# Interface replacements in a 63-residue minibinder against a Chloroflexota response regulator transcription factor

The target is a response regulator transcription factor from Chloroflexota.

Target sequence: MGDTENTIRGLEIGADEYLTKPVAKREFLARVRTMLRRAKAPDDAPIEYQDTVIALDLLTHSARCRGEEIQMRPTEFRLLTYLALNHERVLSPQELLDNVWGSERGSLDSLKWHVSALREKLEPDQKKPKIIVTFPRVGYRYIRP

Starting minibinder: SKKEELLKKIKEIAKNENPTVKEARSLAVAYMEYRLYEPDEDSIFSKFKKAMSKVIDREERKQ

A model of the two together, with the target as the first chain:
């Protein structure tokens, strides 16, 4: 509340909404993360992913590679997240387009561009990728170390 | 657009008077991605905060 009145859709703007500081938002989001971690059931959607190469925080949309924070465009983050969470299998281009681009309706060229962008950020040698590997005519797979 | 999808999802869940933890998790993920498109938007954050506070308060009462 703090705001004058949170109401139905047509009346949702209030004074507190305009005065919310970035620090207060960050603190609230941390509280949300704590509650969701404590309340997590085994089959709930993940809010984070970590292996020896990357760490992904789905609540902050942040990524680290070998301990260093890396910047990603929103679609790049979604693509990496989907690949990493499904590391056990090769993902077809159509499945990737459907799940990462969804209603935006990406293209095979967009997918290739995003894979290349991820490799530039994650691979020690993007000409010899070892993390995001292409299986010709089948798709892509994240190779969990 | 992806931004419009996220906004619709946020508003739909935020209308729920008693969100489940599963719905709260989905809302949190959707809101955090929405922020990438609208980093300084406060009105959607207020909806998000109101809905998530309900879940936090309920879960704290459980233990």
């Amino acid at each position: 509340m703090g705001d004058t009145e949170n109401t139905i859709r047509g009346l949702e703007i209030g004074a507190d909404e305009y005065l919310t500081k970035p620090v207060a938002k960050r603190e609230f989001l941390a509280r949300v993360r704590t509650m969701l971690r404590r309340a997590k059931a085994p089959d709930d959607a993940p809010i984070e992913y970590q292996d020896t190469v990357i760490a992904l925080d789905l609540l902050t949309h942040s990524a680290r590679c070998r301990g260093e924070e890396i910047q990603m465009r929103p679609t790049e983050f979604r693509l990496l997240t989907y690949l990493a969470l499904n590391h056990e299998r090769v993902l077809s281009p159509q499945e990737l387009l459907d799940n990462v681009w969804g209603s935006e309706r990406g293209s095979l060229d967009s997918l290739k561009w995003h894979v290349s962008a991820l490799r530039e950020k994650l691979e020690p040698d993007q000409k010899k990728p070892k993390i995001i590997v292409t299986f010709p005519r089948v798709g892509y797979r994240y190779i969990r170390p | 657009s992806k931004k419009e999808e996220l906004l619709k999802k946020i508003k739909e869940i935020a209308k729920n008077e008693n969100p489940t933890v599963k719905e709260a998790r989905s809302l949190a993920v959707a809101y955090m991605e929405y922020r990438l498109y609208e980093p300084d938007e406060d009105s959607i954050f207020s909806k998000f905060k109101k809905a998530m506070s309900k879940v936090i308060d309920r879960e704290e009462r459980k233990q």

Every structure and every change in binding described here is computed by a structure prediction model that scores the interface; none has been measured in an experiment.

## The loop between helices 2 and 3

The first variant replaces tyrosine 34 to arginine and arginine 35 to tryptophan, both in the loop, and serine 43 to tyrosine in helix 3. Together they are predicted to boost binding greatly, and all three carry forward into the parent. In the starting design, the binder's Tyr34 makes no steady contact and its Arg35 only grazes the target's Leu29. The new Arg34 side chain hydrogen-bonds to the backbone of the target's Leu59, despite lying near the like-charged Lys25 of the target, and Trp35 packs against the target's His61 and Arg78. Residue 43 makes no steady contact before or after. The binder also settles differently, with Glu41 and Asp57 now pairing with the target's Lys25 and Arg31. A likely contributor is the broad aromatic surface of tryptophan, though the three effects cannot be separated.

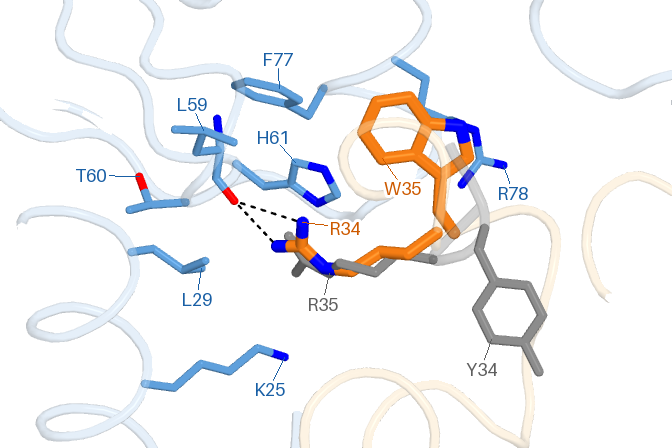
Arginine 35 to tryptophan and tyrosine 34 to arginine near the target's Leu59, His61 and Arg78, with the old side chains gray, the new ones orange and the target's residues blue. Each close-up shows one of several predicted models, with close polar atoms joined by dashes; some don't hold up in repeat predictions, and the text doesn't count them.

## Helix 2 beside the target's Asp44

Next come arginine 25 to lysine and valine 29 to leucine in helix 2, with phenylalanine 48 to tyrosine in helix 3. This variant is predicted to diminish binding severely, and the parent stands. In the parent, the binder's Arg25 forms a salt bridge with the target's Asp44, hydrogen-bonds to the backbone of Leu36 and packs on Leu36 and Lys40. Val29 lies on the target's Ala45, and Phe48 on its Phe28. The model finds no reliable placement for the variant, so the new contacts cannot be read. One possible reason is that Tyr48 brings a polar hydroxyl to an apolar contact.

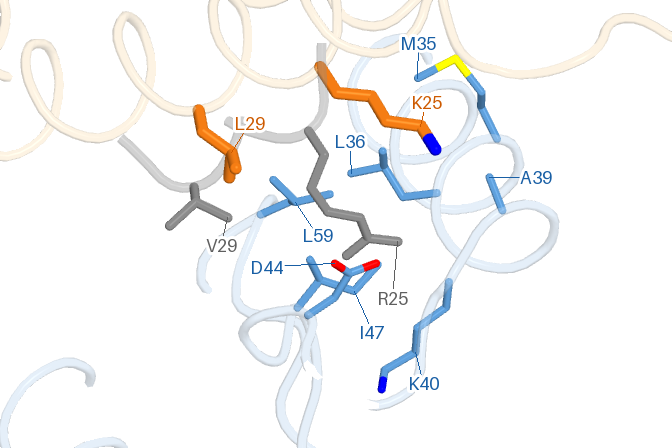
Arginine 25 to lysine and valine 29 to leucine, with the target's Leu36, Asp44 and Ile47 among the residues drawn.

Arginine 25 to lysine is tried again, now with glutamate 38 to glycine in the loop and aspartate 42 to glycine in helix 3. Binding is again predicted to diminish severely, so the parent is unchanged. The binder's Lys25 keeps its salt bridge with the target's Asp44 and its packing on Leu36, but loses the hydrogen bond to the Leu36 backbone. Residue 38 makes no steady contact in either design. Asp42 grazes the target's Lys25 in the parent, whereas Gly42 has no charge to offer it and lies near Glu17 instead. The binder shifts as a whole, and these small local losses do not explain so large a drop.

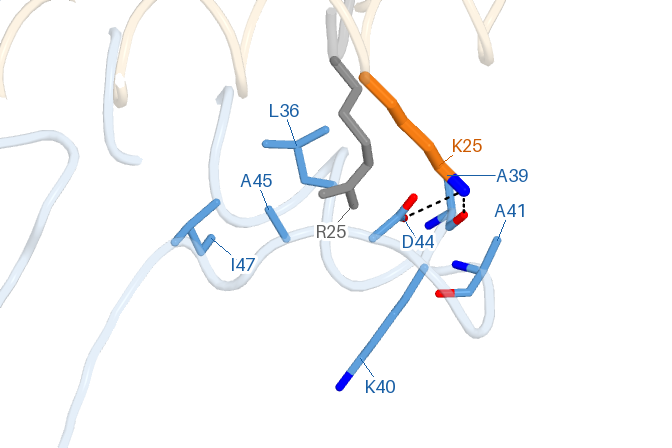
Arginine 25 to lysine near the target's Leu36, Lys40 and Asp44.

The following variant combines arginine 25 to lysine with tryptophan 35 to isoleucine in the loop and lysine 49 to glutamine in helix 3. It is predicted to diminish binding severely and is set aside. Here the binder's Lys25 side chain hydrogen-bonds to the backbone of the target's Pro42 and Ala45, but gives up the salt bridge with Asp44. Ile35 still touches the target's His61 but no longer covers Arg78, while Gln49 packs on Phe28 just as Lys49 did. The pose moves, and the binder's Glu41 and Asp57 lose their salt bridges. Isoleucine's smaller, non-aromatic side chain may be part of the cause.

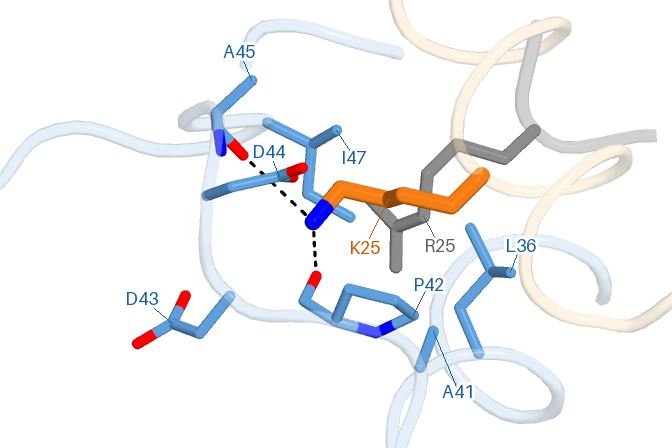
Arginine 25 to lysine near the target's Pro42, Asp44 and Ala45.

## Loop contacts and the target's Phe28

Arginine 34 to threonine and tryptophan 35 to glutamine now alter the loop, while phenylalanine 45 to valine alters helix 3. The computed effect is a severe loss of binding, and the parent remains. At stake are the binder's Arg34 hydrogen bond to the target's Leu59 backbone, Trp35's packing on His61 and Arg78, and Phe45's packing on Lys25, Phe28 and Leu29. No dependable pose emerges to show what replaces them. Valine is much smaller than phenylalanine, so it would probably cover less of this apolar patch.

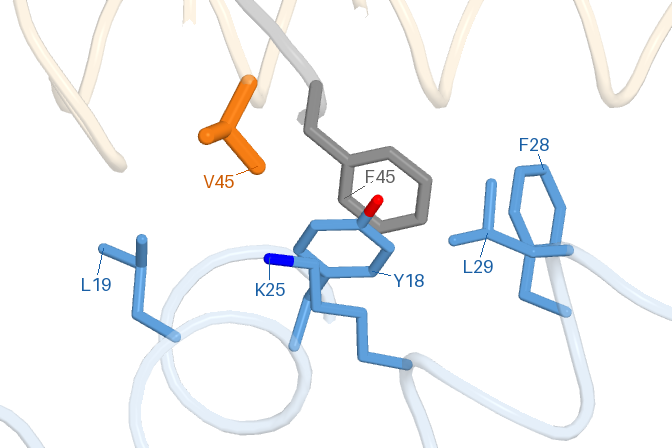
Phenylalanine 45 to valine near the target's Lys25, Phe28 and Leu29.

Another variant carries arginine 25 to tyrosine in helix 2, plus arginine 34 to tyrosine and tryptophan 35 to isoleucine in the loop. It too is predicted to diminish binding severely, leaving the parent in place. The binder's Tyr25 gains packing on the target's Ala45, Pro46 and Ile47 and hydrogen bonds to the backbone of Ala45 and Pro46, but loses the salt bridge with Asp44. Tyr34 and Ile35 make no steady contact at all. The pose shifts, and the new contacts around Tyr25 apparently do not make up for an uncharged side chain beside Asp44 and an idle loop.

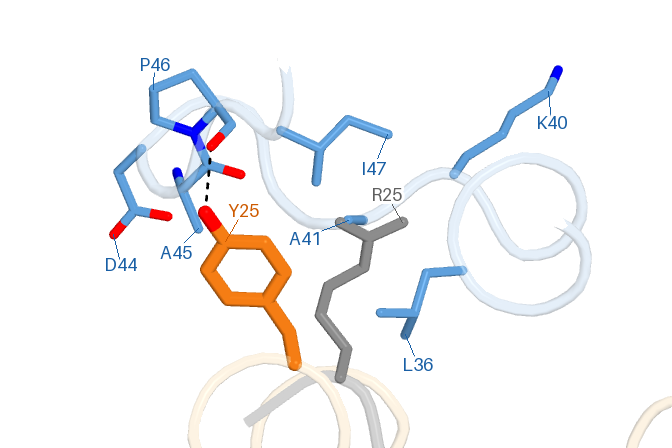
Arginine 25 to tyrosine near the target's Asp44, Ala45, Pro46 and Ile47.

## Charged positions along helix 3

Arginine 25 to tyrosine returns with two helix 3 replacements, lysine 49 to phenylalanine and glutamate 60 to isoleucine. Binding is predicted to diminish severely, and the parent is kept. Besides the Arg25 contacts, the parent has Lys49 packing on the target's Phe28 and Glu60 in a salt bridge with Arg31. The variant's own pose is too uncertain to interpret. Isoleucine cannot pair with the positive charge of the target's Arg31, which may contribute.

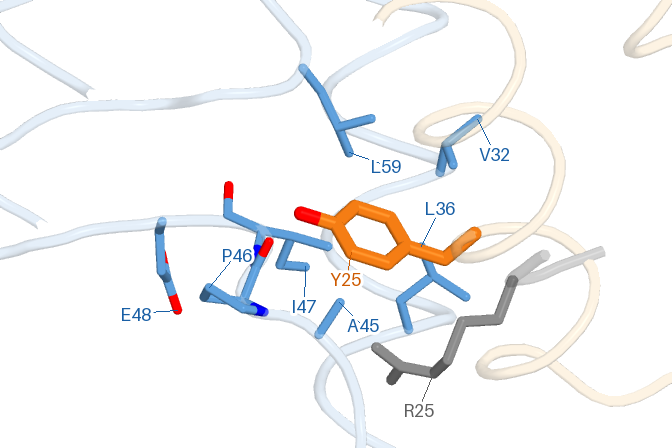
Arginine 25 to tyrosine, with the target's Leu36, Pro46 and Ile47 among the residues drawn.

Three phenylalanines enter helix 3 in the next variant: aspartate 42 to phenylalanine, lysine 49 to phenylalanine and glutamate 59 to phenylalanine. The prediction is a severe drop in binding, and none is retained. In the parent, the binder's Asp42 grazes the target's Lys25, Lys49 packs on Phe28 and Glu59 on Met35. The variant has no trustworthy pose. Losing three charged side chains at once may disfavor this arrangement, but the contacts do not show which loss matters.

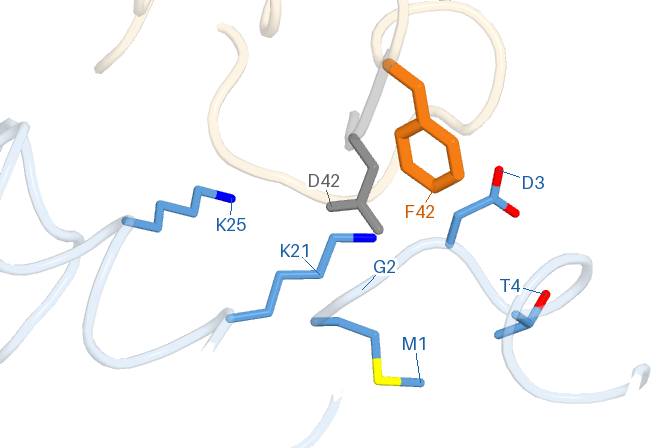
Aspartate 42 to phenylalanine near the target's Lys21 and Lys25.

Arginine 25 to lysine in helix 2 is then joined by arginine 34 to tyrosine in the loop and glutamate 41 to tyrosine in helix 3. This variant is predicted to diminish binding plainly, though not severely, and the parent holds. The binder's Lys25 is well engaged: it keeps the salt bridge with the target's Asp44, hydrogen-bonds to the backbone of Pro42 and Ala45, and packs on Leu36, Ala41 and Ile47. Tyr34, however, loses the hydrogen bond to the Leu59 backbone, and Tyr41 packs on the target's Arg9 where Glu41 had paired with Lys25. Removing that negative charge is a plausible part of the loss.

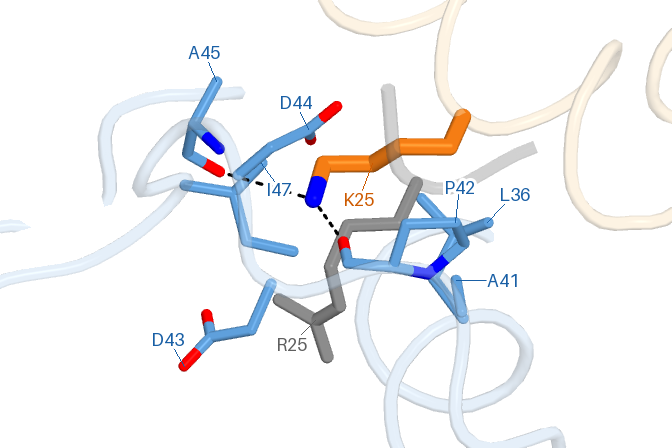
Arginine 25 to lysine near the target's Pro42, Asp44, Ala45 and Ile47.

## The helix 2 face from Ala39 to His61

The next variant stays within helix 2: valine 21 to isoleucine, arginine 25 to lysine and methionine 32 to glutamine. Binding is predicted to be boosted plainly, and all three join the parent. The binder's Val21 barely reaches the target's Ala39, whereas the larger Ile21 packs on both Ala39 and Ala41. Lys25 retains the salt bridge with Asp44 and exchanges the Leu36 backbone hydrogen bond for ones to the backbone of Pro42 and Ala45. Gln32 keeps Met32's packing on the target's Ile47, Leu58 and Leu59 and its backbone hydrogen bond to His61, while its side chain adds a hydrogen bond to the Pro46 backbone. The polar amide of glutamine probably helps here, but the gain belongs to the set.

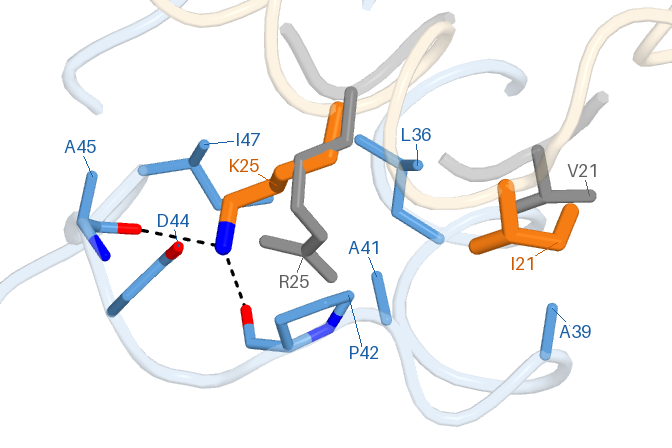
Arginine 25 to lysine and valine 21 to isoleucine near the target's Ala39, Ala41, Pro42 and Asp44.

From this new parent, valine 29 to tyrosine in helix 2, tyrosine 37 to threonine in the loop and methionine 52 to tyrosine in helix 3 are made together. They are predicted to diminish binding severely and go no further. The parent's Val29 packs on the target's Ala45 and its Met52 on Phe28 and Val32, while Tyr37 has no steady contact. How the variant would sit is unclear. Tyrosine's polar hydroxyl may suit the apolar surroundings of Met52 poorly.

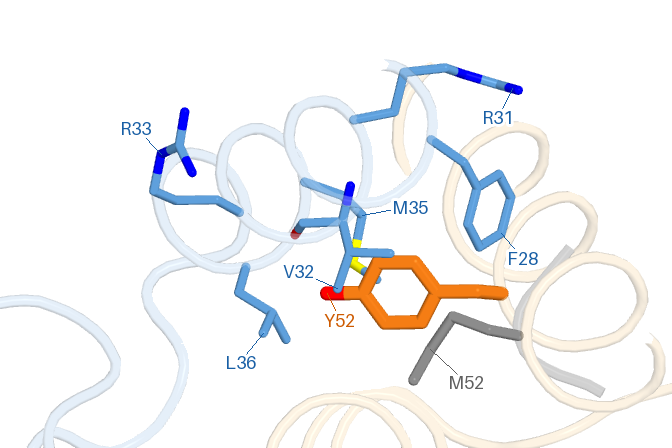
Methionine 52 to tyrosine near the target's Phe28, Val32 and Met35.

Alanine 24 to asparagine in helix 2, tyrosine 37 to phenylalanine in the loop and aspartate 42 to glutamate in helix 3 follow. Again the computed result is a severe loss, and the parent persists. The binder's Ala24 lightly touches the target's Met35 and Leu36, Tyr37 is without steady contact, and Asp42 forms a salt bridge with Lys25. The variant's contacts cannot be resolved. Since glutamate preserves the charge at 42, polar Asn24 beside two apolar residues is one candidate cause, but only that.

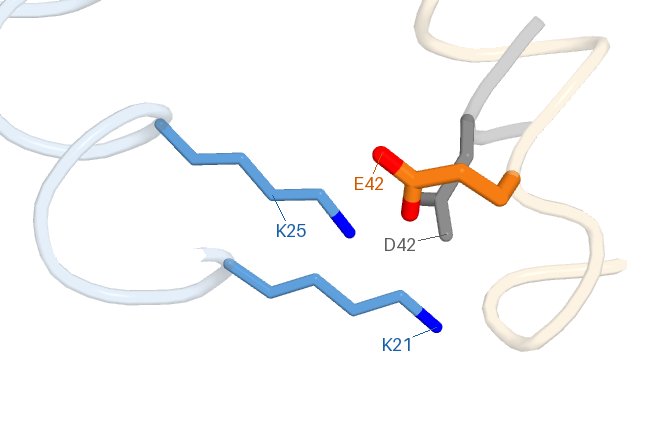
Aspartate 42 to glutamate near the target's Lys21 and Lys25.

Glutamine 32 to asparagine, tryptophan 35 to arginine and glutamate 41 to aspartate touch helix 2, the loop and helix 3. Binding is predicted to diminish severely, and the parent continues. In this parent, the binder's Gln32 makes the contacts described above, Trp35 has no steady partner, and Glu41 pairs with the target's Lys25. With no settled pose for the variant, the cause stays open. Asparagine and aspartate keep the chemical groups they replace but are shorter, so they may fall short of the same partners.

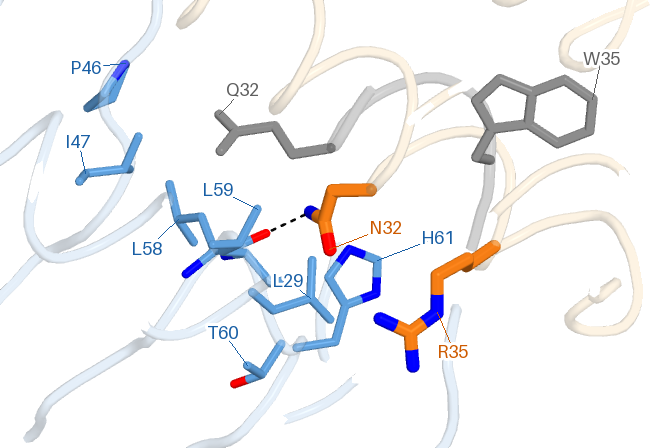
Glutamine 32 to asparagine and tryptophan 35 to arginine, with the target's Pro46, Leu59 and His61 among the residues drawn.

Helix 2 changes again through lysine 25 to phenylalanine and glutamine 32 to lysine, alongside phenylalanine 48 to tyrosine in helix 3. The variant is predicted to diminish binding severely and is dropped. It puts at risk the binder's Lys25 salt bridge with the target's Asp44, the Gln32 hydrogen bond to the Pro46 backbone, and Phe48's packing on Phe28, Leu29 and Val32. The model offers no firm replacement contacts. Phenylalanine has no charge with which to answer Asp44, a probable handicap.

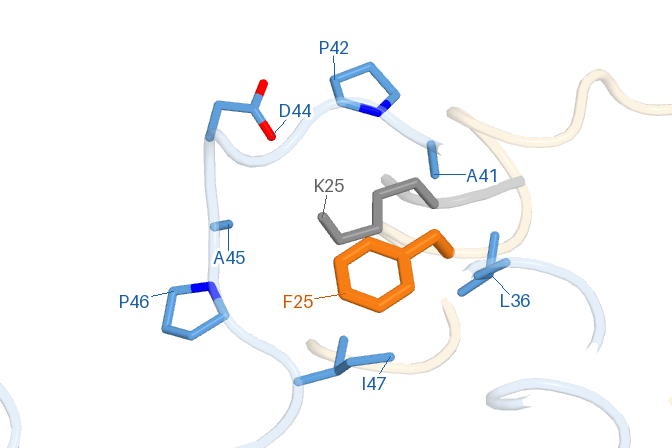
Lysine 25 to phenylalanine near the target's Pro42, Asp44, Ala45 and Ile47.

A further helix 2 set comprises isoleucine 21 to valine, alanine 24 to tryptophan and lysine 25 to tyrosine. Its predicted effect is a severe loss of binding, so the parent is retained. The parent's Ile21 packs on the target's Ala39 and Ala41, Ala24 brushes Met35 and Leu36, and Lys25 bonds with Asp44 and its neighbors. The variant yields no clear pose. Tryptophan is far larger than alanine and may not fit where helix 2 runs close to the target.

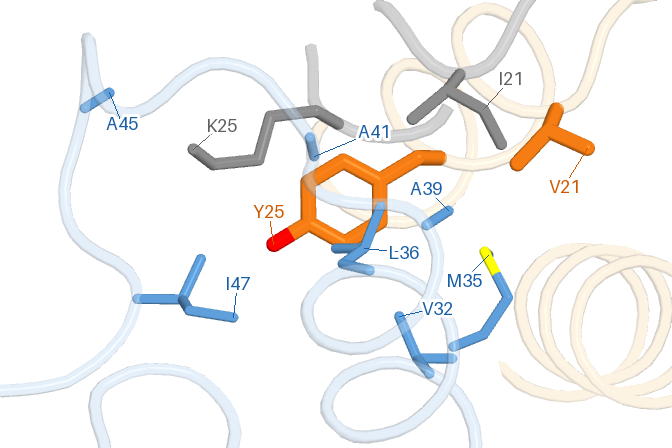
Lysine 25 to tyrosine and isoleucine 21 to valine, with the target's Leu36, Ala39 and Ala41 among the residues drawn.

## The loop at His61 and helix 3 at Phe28

Glutamate 17 to lysine, leucine 36 to glutamate and tyrosine 37 to aspartate all fall in loops. As a set they are predicted to boost binding plainly, and they enter the parent. The binder's Leu36 had no steady contact, whereas Glu36 forms a salt bridge with the target's Lys25, hydrogen-bonds to His61 and packs on His61 and Pro74. Asp37 lies near the like-charged Glu104 of the target, which is no evident advantage, and residue 17 touches nothing steadily before or after. Elsewhere, the binder's Tyr31 gains a hydrogen bond to Lys25, while Asp42 loses its salt bridge there. The negative charge of Glu36 beside Lys25 is the likeliest source of the gain.

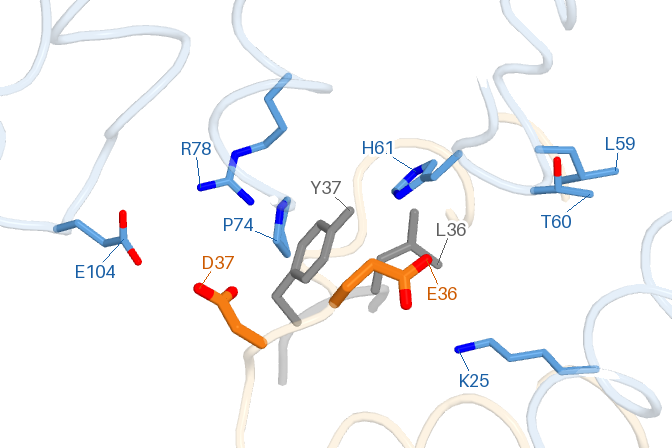
Leucine 36 to glutamate and tyrosine 37 to aspartate near the target's Lys25, His61, Pro74 and Glu104.

Arginine 34 to glutamine in the loop is next combined with phenylalanine 45 to glutamine and phenylalanine 48 to valine in helix 3. Binding is predicted to diminish severely, and the parent stays. Its Arg34 hydrogen-bonds to the target's Leu59 backbone and packs on His61, Phe45 packs on Lys25, Phe28 and Leu29, and Phe48 on Phe28, Leu29 and Val32. No convincing pose is found for the variant. Exchanging two large aromatic side chains for a polar one and a small one would probably weaken the apolar contact.

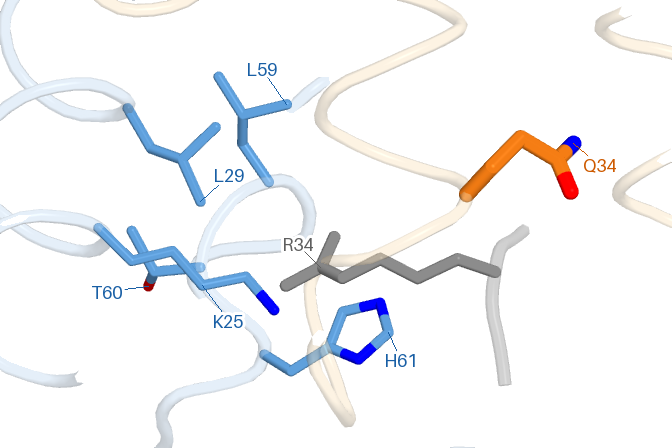
Arginine 34 to glutamine near the target's Lys25, Leu59 and His61.

Phenylalanine 48 to histidine, isoleucine 56 to leucine and glutamate 60 to isoleucine all lie in helix 3. This variant, too, is predicted to diminish binding severely, and it is not adopted. The parent's Phe48 packs as before, Ile56 packs on the target's Phe28, Arg31, Val32 and Met35, and Glu60 pairs with Arg31. The variant's placement is unreliable. Histidine is more polar than phenylalanine, and isoleucine has no charge for Arg31; either could contribute.

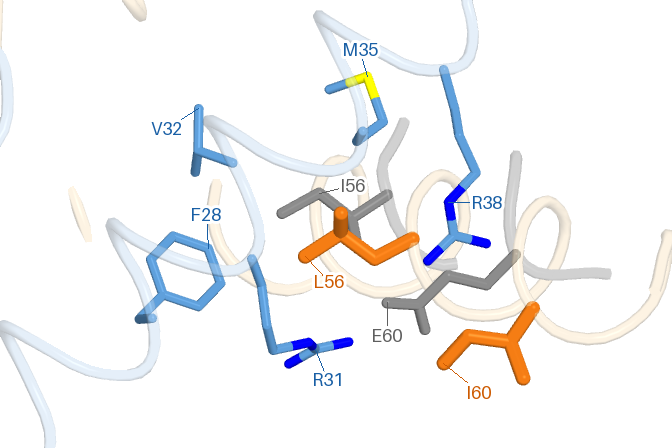
Isoleucine 56 to leucine and glutamate 60 to isoleucine near the target's Phe28, Arg31, Val32 and Met35.

## The final design

The best design is the parent that gained Lys17, Glu36 and Asp37. It is predicted to bind far better than the starting design, and its modelled interface is confident.

Final minibinder: SKKEELLKKIKEIAKNKNPTIKEAKSLAVAYQERWEDEPDEDYIFSKFKKAMSKVIDREERKQ

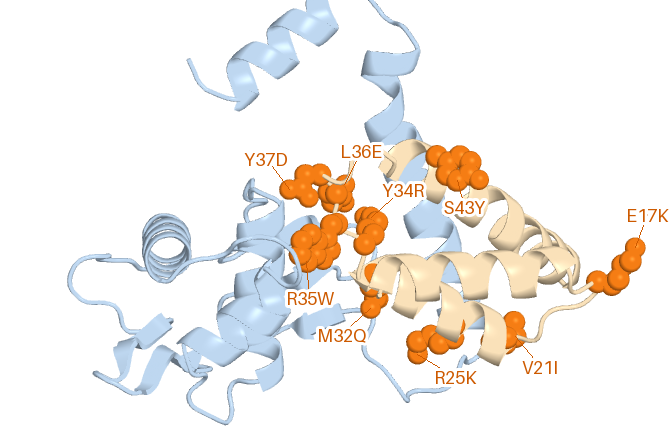
The whole final complex, with the target pale blue, the binder pale orange and the side chains that differ from the start shown as orange spheres.

## What this target wants from a binder

The predictions favor an apolar strip on helix 3, where the binder's Phe45, Phe48, Met52 and Ile56 cover the target's Phe28, Leu29, Val32 and Met35. Every replacement tried at these positions belongs to a losing set, so large apolar side chains are the safer choice, although no single loss is isolated.

Around this strip, the target's Lys21, Lys25 and Arg31 call for acidic partners, supplied by the binder's Glu36, Glu41, Asp42, Asp57 and Glu60. Removing the charge at 41, 42 or 60 occurs only in losing sets.

On helix 2, position 25 appears to need a positive charge for the target's Asp44. Lysine serves in the final design, but it also appears in several losing sets, so it is not sufficient alone; tyrosine and phenylalanine never appear in a winning one. Ile21 suits the target's Ala39 and Ala41, a small residue at 24 seems prudent, and Gln32 combines packing with a hydrogen bond to the Pro46 backbone.

In the loop, the predictions favor Arg34 for the Leu59 backbone and Trp35 for broad packing, which in the final design covers the target's Arg78, Trp101, Gly102 and Glu104. What to avoid, with the doubt that shared trials impose, is polar or shrunken side chains against Phe28, uncharged ones beside Asp44, and the loss of acidic groups facing Lys25 and Arg31.